The starting design is a nanobody set against an ABM domain-containing protein from Listeria grayi.

Target sequence: MDAVFGLLTNFHTKPEDQEKLAEILLRAAEALEDYQTCLQYQVILNANDREVVSVLEVWTDKGHHEASLENPATVEAINEARSLILSVERQKEFDFIGGKGI

Starting nanobody: QVQLQESGGGLVQPGGSLRLSCAASGFTGDINTMGWFRQAPGKEREFVAASNFYTGRTNYADSVKGRFTISTDNAKNTVYLQMNSLNSGDTAVYYCAAMLLYTPYPGDRGYYDYWGQGTQVTVSS

Structure prediction before any mutation:
């Protein structure tokens, strides 16, 4: 089984904006429902840090992820999120080589 | 405090070259894209070039393609603009800009979150 592309991104917000940003990102995840090349798009909250929303993405390859950034629904979600985001940290790009849920 | 500092502007003869630099400081996270815009007197600020720090992809306004080259030093959060074959139409204040979030439209100034103070480039015969 070949490795697939993974990405973890941390978005920093004011504490009062965390939930709103998470809702925007969950709508972005719904817009990807028909994308067979997007294997996972998970919105993650850290119970100990009200200033971060994380997204774990898994794609069949990096090229499909990059192409998805031009999807109108994705562009709209990013535009909606711009005023809420204070900084962005791209933690890691990963090769997913197997496991439960793949 | 986030700051963008341009340098390298000046007076040049037609056909000459200049190299602009812009250093970003005060950022606590990643910059997605840095770019250059310019504004001539009485005109609106217009896109010149952009470089995506994540993908390395570059974009240029049609009026500068083949003459201008954008490059980056990601370790220093610095973008450069090499301007060759300058003509009078290139006279403007050049502004450095940065954005945190990806857009397929790096020529739209509305997506840039931070702006420098500008540096004057004058091409005169």
């Amino acid at each position: 089984m070949d490795a697939v592309f993974g990405l973890l991104t941390n978005f920093h917000t004011k504490p009062e904006d965390q939930e709103k940003l998470a809702e925007i990102l969950l709508r972005a995840a719904e817009a990807l429902e028909d994308y067979q090349t997007c294997l996972q798009y998970q919105v993650i909250l850290n119970a100990n840090d009200r200033e971060v929303v994380s997204v774990l993405e898994v794609w069949t390859d990096k090229g499909h992820h990059e192409a998805s950034l031009e999807n109108p629904a994705t562009v709209e979600a990013i535009n909606e999120a711009r005023s809420l985001i204070l900084s962005v940290e791209r933690q890691k790009e990963f090769d997913f080589i197997g496991g439960k849920g793949i | 405090q986030v700051q963008l500092q341009e340098s390298g502007g000046g007076l040049v003869q037609p056909g000459g070259s200049l190299r602009l630099s812009c250093a970003a400081s005060g950022f606590t996270g990643d910059i997605n894209t840095m770019g250059w815009f310019r504004q001539a007197p009485g005109k609106e600020r217009e896109f010149v070039a952009a470089s995506n720090f994540y993908t390395g992809r570059t974009n240029y306004a049609d009026s500068v393609k083949g003459r201008f080259t954008i490059s980056t030093d990601n370790a220093k959060n610095t973008v450069y603009l090499q301007m060759n074959s300058l003509n009078s139409g290139d006279t403007a204040v050049y502004y450095c800009a940065a954005m945190l979030l990806y857009t397929p439209y790096p020529g739209d100034r509305g997506y840039y979150d931070y702006w420098g103070q500008g540096t004057q480039v004058t091409v005169s015969s």

Numbering runs sequentially along each chain, not by an antibody scheme. The binder's CDR3 lies across a largely helical surface: Leu101 rests on target Ile78, Arg82 and Ile85, Tyr102 on Leu69, Pro104 on Glu70 and Val75, and Tyr111 on Asn79 and Arg82. The backbones of Leu101 and Tyr102 also hydrogen-bond to Arg82. Along a target strand, CDR1's Asp30 bonds to the backbone of Val88 and Arg90, while CDR2's Tyr54 leans on Arg90.

All structures and binding effects here are computed rather than measured, and may be mistaken. Each candidate makes one substitution in the template, the best design so far.

## Candidate 1

With leucine in place of CDR2's Thr55, can the nanobody out-bind the starting template?

Prediction: Yes, it can. Threonine only grazes target Glu66, whereas leucine packs against Glu66 and Leu69, probably because its longer nonpolar side chain reaches the helix. Binder Tyr54 gains a hydrogen bond to target His65 and contact with Leu69, and binder Tyr102 now meets Glu70. Leu55 joins the template.

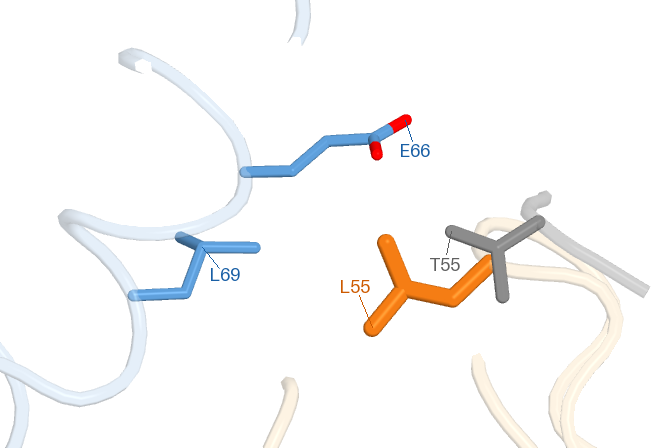
Leucine in place of Thr55 near Glu66 and Leu69, with the old side chain gray, the new one orange and target residues blue. In every panel, a dashed line is a polar contact in that particular model; a bond that most other predictions lack is treated as absent in the text.

## Candidate 2

Should arginine in place of CDR3's Tyr111 count as a gain-of-binding substitution?

Prediction: No, it loses binding. Arginine keeps tyrosine's packing on target Arg82 and adds hydrogen bonds involving Asn79 and Arg82. However, it sets a positive charge beside Arg82's own, which may outweigh those gains.

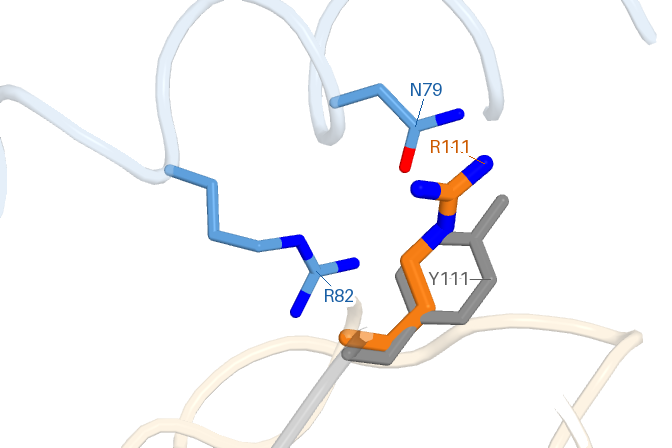
Arginine in place of Tyr111, with target Asn79 and Arg82.

## Candidate 3

Is binding lower or higher with aspartate in place of CDR1's Gly29?

Prediction: Far lower. Glycine just brushes target Ser87 and Val88, and with aspartate the complex has no reliable placement. There may be little room for a side chain against this strand.

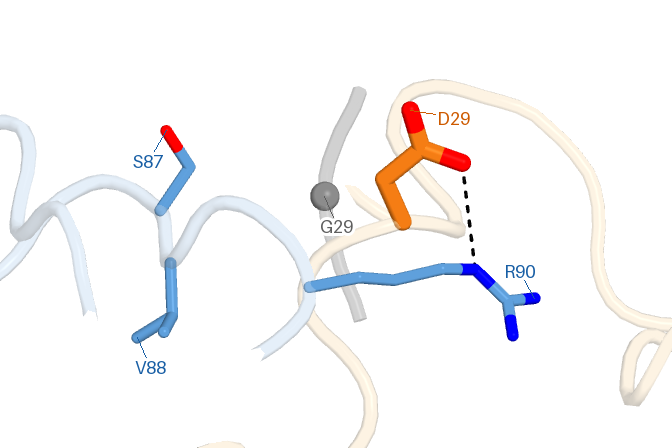
Aspartate in place of Gly29, with target Ser87, Val88 and Arg90.

## Candidate 4

Can arginine in place of Gly29 be regarded as beneficial for engaging the target?

Prediction: No, it is strongly detrimental. No dependable arrangement emerges. Since both charges fare badly beside target Ser87 and Val88, the sign of the charge is unlikely to be the cause.

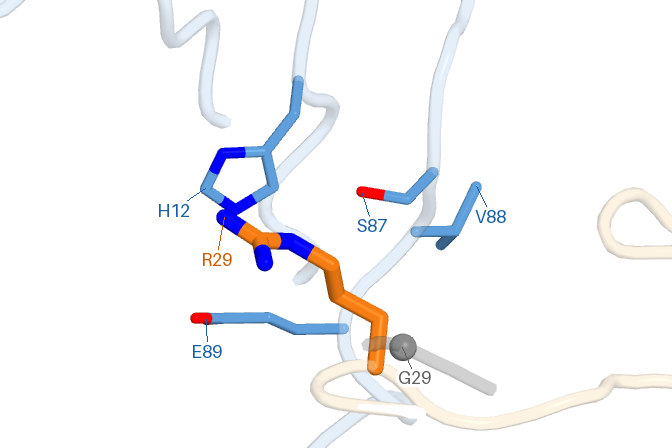
Arginine in place of Gly29, with target His12, Ser87, Val88 and Glu89.

## Candidate 5

If built, would a nanobody with leucine in place of Tyr111 beat the template at binding?

Prediction: Probably not; they would be about even. Leucine packs on target Arg82 as tyrosine does, suggesting that an uncharged packing surface suffices without a ring. Tyr111 stays.

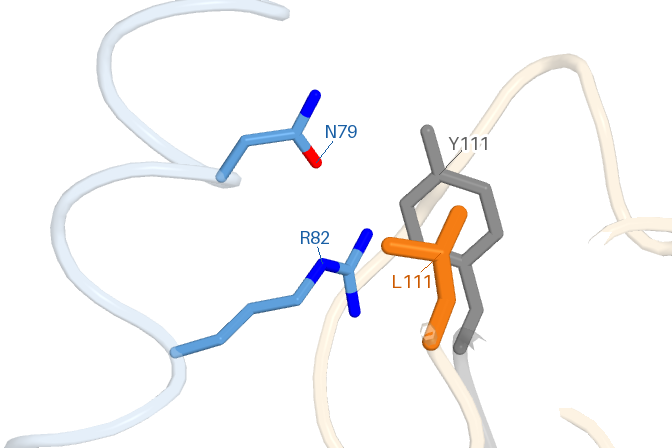
Leucine in place of Tyr111, with target Asn79 and Arg82.

## Candidate 6

Can a variant with tyrosine in place of CDR1's Asp30 out-bind the template?

Prediction: No, it roughly ties. The bond to target Arg90's backbone disappears, and binder Tyr54 trades Arg90 for packing and a hydrogen bond with Gln91. The backbone-to-backbone bond with target Val88 survives, which may explain the tolerance. Asp30 stays.

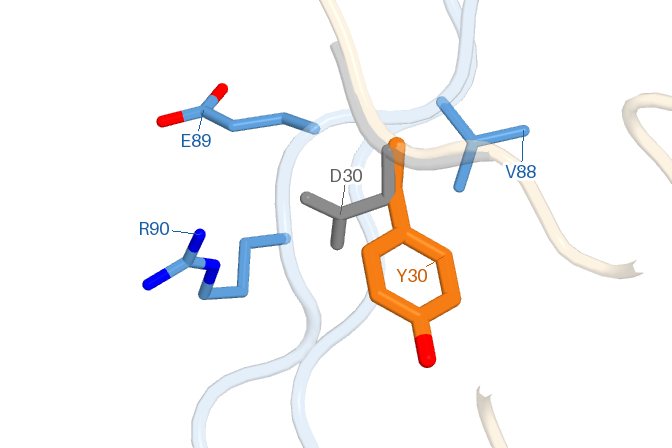
Tyrosine in place of Asp30, with target Val88, Glu89 and Arg90.

## Candidate 7

Should isoleucine in place of Gly29 be considered a gain-of-binding substitution?

Prediction: No, it loses binding heavily. The fit to the target becomes uncertain. Even a nonpolar side chain is unwelcome beside target Val88, pointing to size or backbone shape as the constraint.

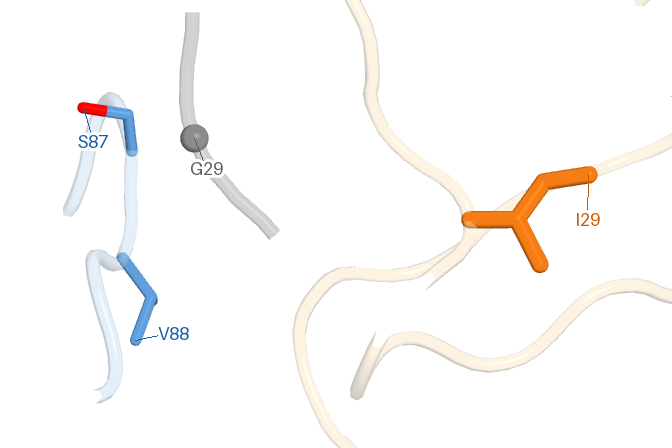
Isoleucine in place of Gly29, overlaid on the template's pose, with target Ser87 and Val88.

## Candidate 8

Does binding fall or rise with glutamate in place of Tyr111?

Prediction: It falls sharply. Glutamate could in principle pair with target Arg82, but no credible complex results. Together with the arginine and leucine variants, this suggests that uncharged packing suits the site better than either charge.

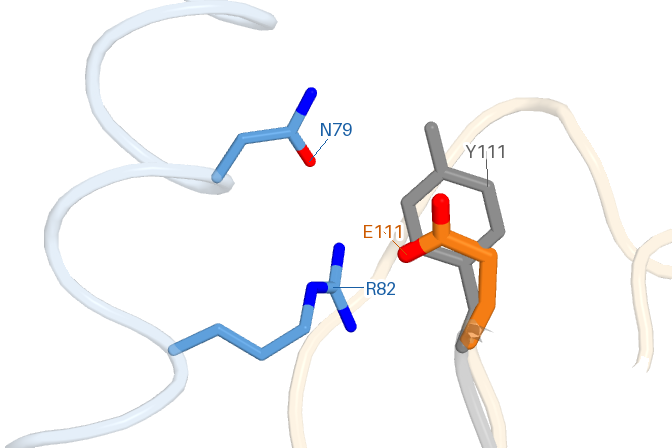
Glutamate in place of Tyr111, overlaid on the template's pose, with target Asn79 and Arg82.

## Candidate 9

Is arginine in place of CDR3's Pro104 beneficial for engaging the target?

Prediction: No, it is highly detrimental. Proline sits against target Val75, while the arginine variant cannot be placed with confidence. A long, charged side chain probably suits that nonpolar spot poorly, and the loop may need proline's rigidity.

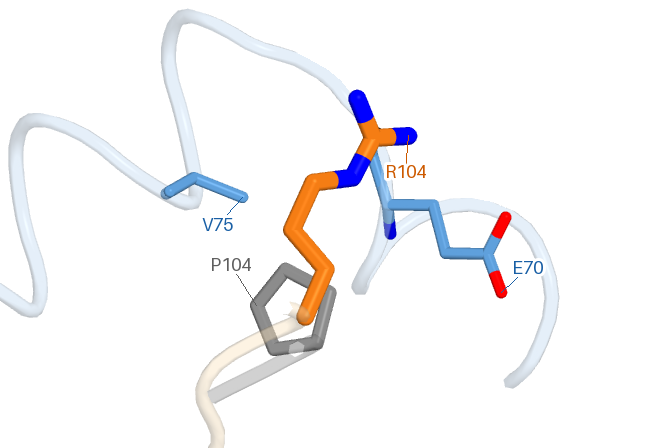
Arginine in place of Pro104, with target Glu70 and Val75.

## Candidate 10

Assuming a variant with histidine in place of Gly29 were made, would it bind better than the template?

Prediction: Probably not; it would fall far short. Glycine's light touch on target Ser87 and Val88 gives way to an unresolved interface, consistent with a ring crowding the strand.

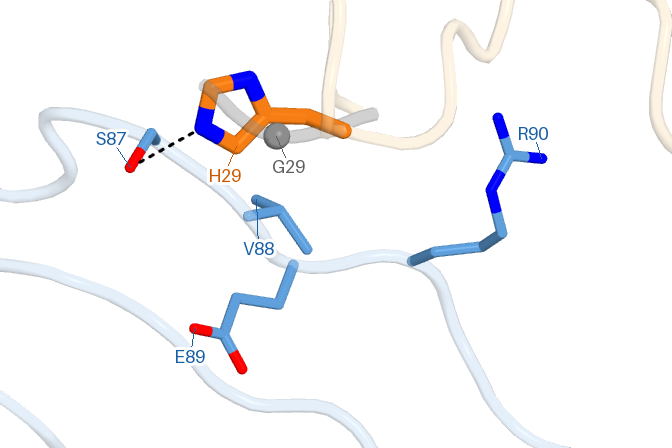
Histidine in place of Gly29, with target Ser87, Val88, Glu89 and Arg90.

## Candidate 11

With phenylalanine in place of CDR3's Tyr102, can the nanobody out-bind the template?

Prediction: Yes, it can. Removing the hydroxyl costs a hydrogen bond to target Glu70, but the ring still packs on Leu69 and Glu70, and the backbone still bonds to Arg82. Perhaps the lost bond never repaid the cost of drawing the hydroxyl out of water. Phe102 is carried forward.

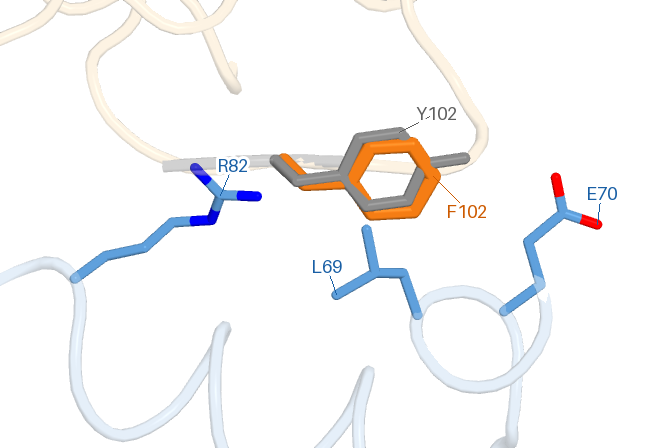
Phenylalanine in place of Tyr102, with target Leu69, Glu70 and Arg82.

## Candidate 12

Does phenylalanine in place of Gly29 qualify as a gain-of-binding substitution?

Prediction: No, it loses much binding. Glycine skims target Ser87, Val88 and Glu89, and phenylalanine leaves the docking in doubt. Every replacement tried fares alike, suggesting tight space or a backbone bend that favors glycine.

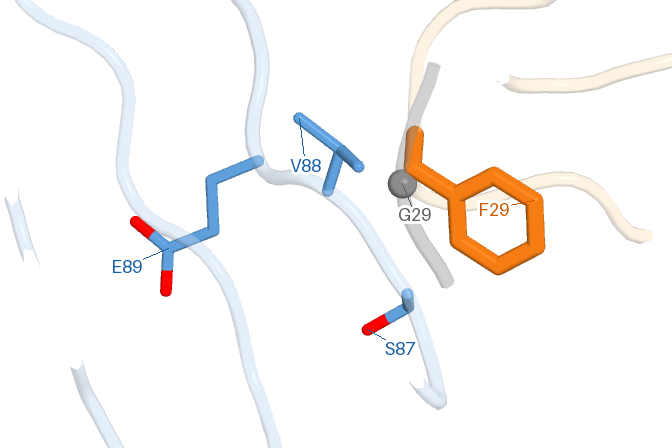
Phenylalanine in place of Gly29, with target Ser87, Val88 and Glu89.

## Candidate 13

Is binding lower or higher with tryptophan in place of CDR3's Tyr114?

Prediction: Higher. Neither residue keeps contact with the target, but binder Leu100 newly packs on target Ile85, Ser87 and Val88. The effect appears indirect, with the larger ring perhaps repositioning the loop. Trp114 enters the template.

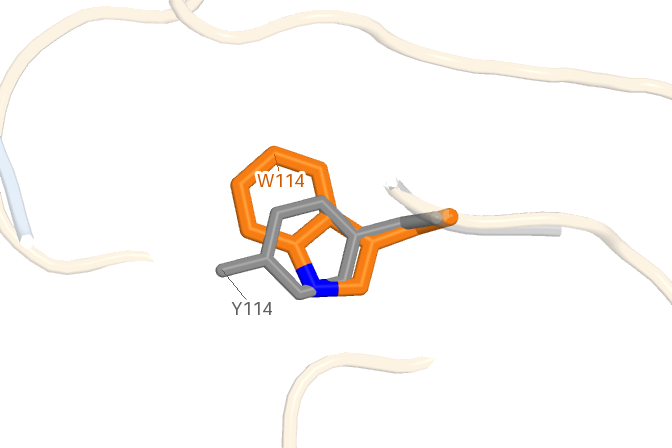
Tryptophan in place of Tyr114, with no target residue near enough to draw.

## Candidate 14

Now that the template carries Phe102 and Trp114, can glutamate in place of Tyr111 be regarded as beneficial?

Prediction: No, it is again severely detrimental. Tyrosine's packing on target Arg82 is exchanged for no trustworthy arrangement, so the apparent preference for an uncharged residue persists.

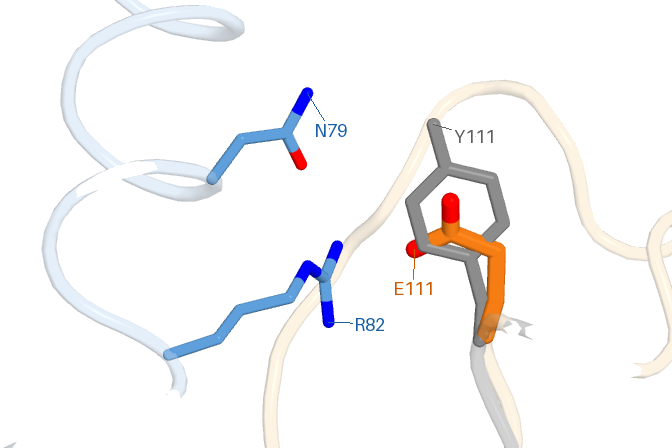
Glutamate in place of Tyr111, overlaid on the updated template's pose, with target Asn79 and Arg82.

## Candidate 15

If built, would a variant with glycine in place of CDR2's Arg57 beat the template at binding?

Prediction: Probably not; it would trail by a wide margin. Arginine forms a salt bridge with target Glu70, while glycine makes no lasting contact. Losing that charge pair is the likely cause, though glycine may also loosen the loop.

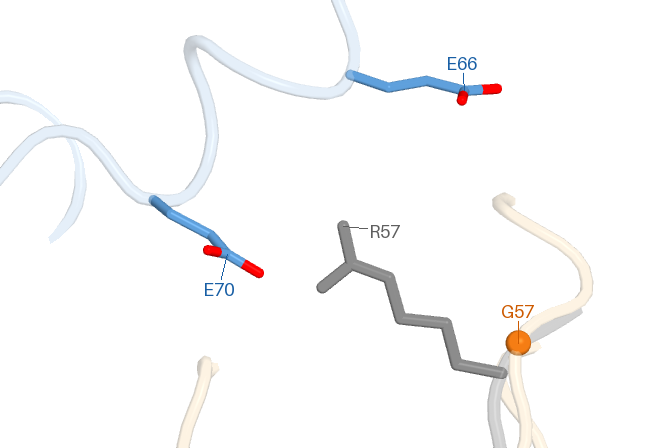
Glycine in place of Arg57, with target Glu66 and Glu70.

## Candidate 16

Can a nanobody with threonine in place of CDR3's Leu101 out-bind the template?

Prediction: No, it falls far short. Leucine spans target Ile78, Arg82 and Ile85 and bonds to Arg82 through its backbone; threonine yields no convincing complex. It is probably too short and polar to cover this patch.

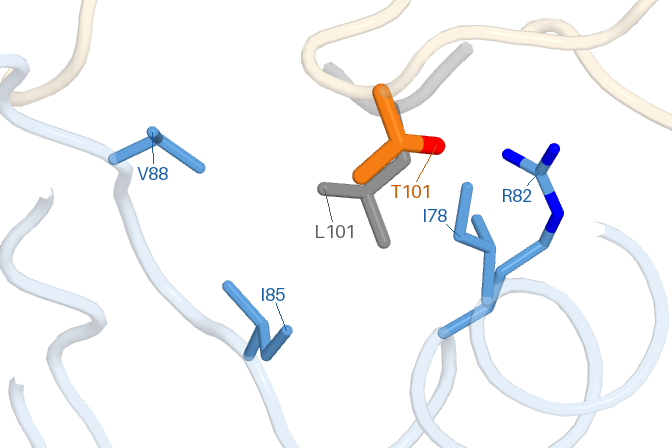
Threonine in place of Leu101, overlaid on the template's pose, with target Ile78, Arg82, Ile85 and Val88.

## The resulting design

The best design combines Leu55, Phe102 and Trp114. It is predicted to bind far better than the start, with moderate confidence in its modelled interface.

Final nanobody: QVQLQESGGGLVQPGGSLRLSCAASGFTGDINTMGWFRQAPGKEREFVAASNFYLGRTNYADSVKGRFTISTDNAKNTVYLQMNSLNSGDTAVYYCAAMLLFTPYPGDRGYYDWWGQGTQVTVSS

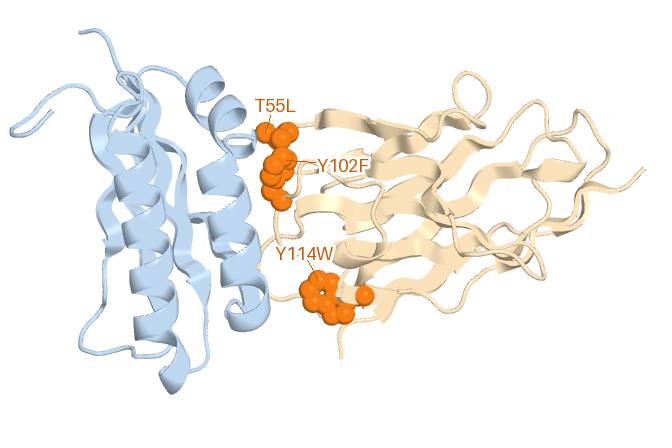
The whole final complex, with the target pale blue, the binder pale orange and side chains that differ from the start as orange spheres.

The predictions favor nonpolar cover for the target's helical face: binder Leu55 on Glu66 and Leu69, Leu101 on Ile78, Arg82 and Ile85, Phe102 on Leu69, Glu70 and Ile78, and Pro104 on Val75. Binder Leu100 extends this cover to Ile85, Ser87 and Val88, apparently helped by Trp114. Polar anchors come from binder Arg57 pairing with Glu70, Tyr54 bonding to His65, the CDR3 backbone bonding to Arg82, and the backbone at position 30 bonding to Val88.

On the binder, they also favor keeping glycine at 29 and an uncharged packing residue, tyrosine or leucine, at 111. They argue against either charge at 111, arginine at 104, a short polar residue at 101, and removing the side chain of Arg57.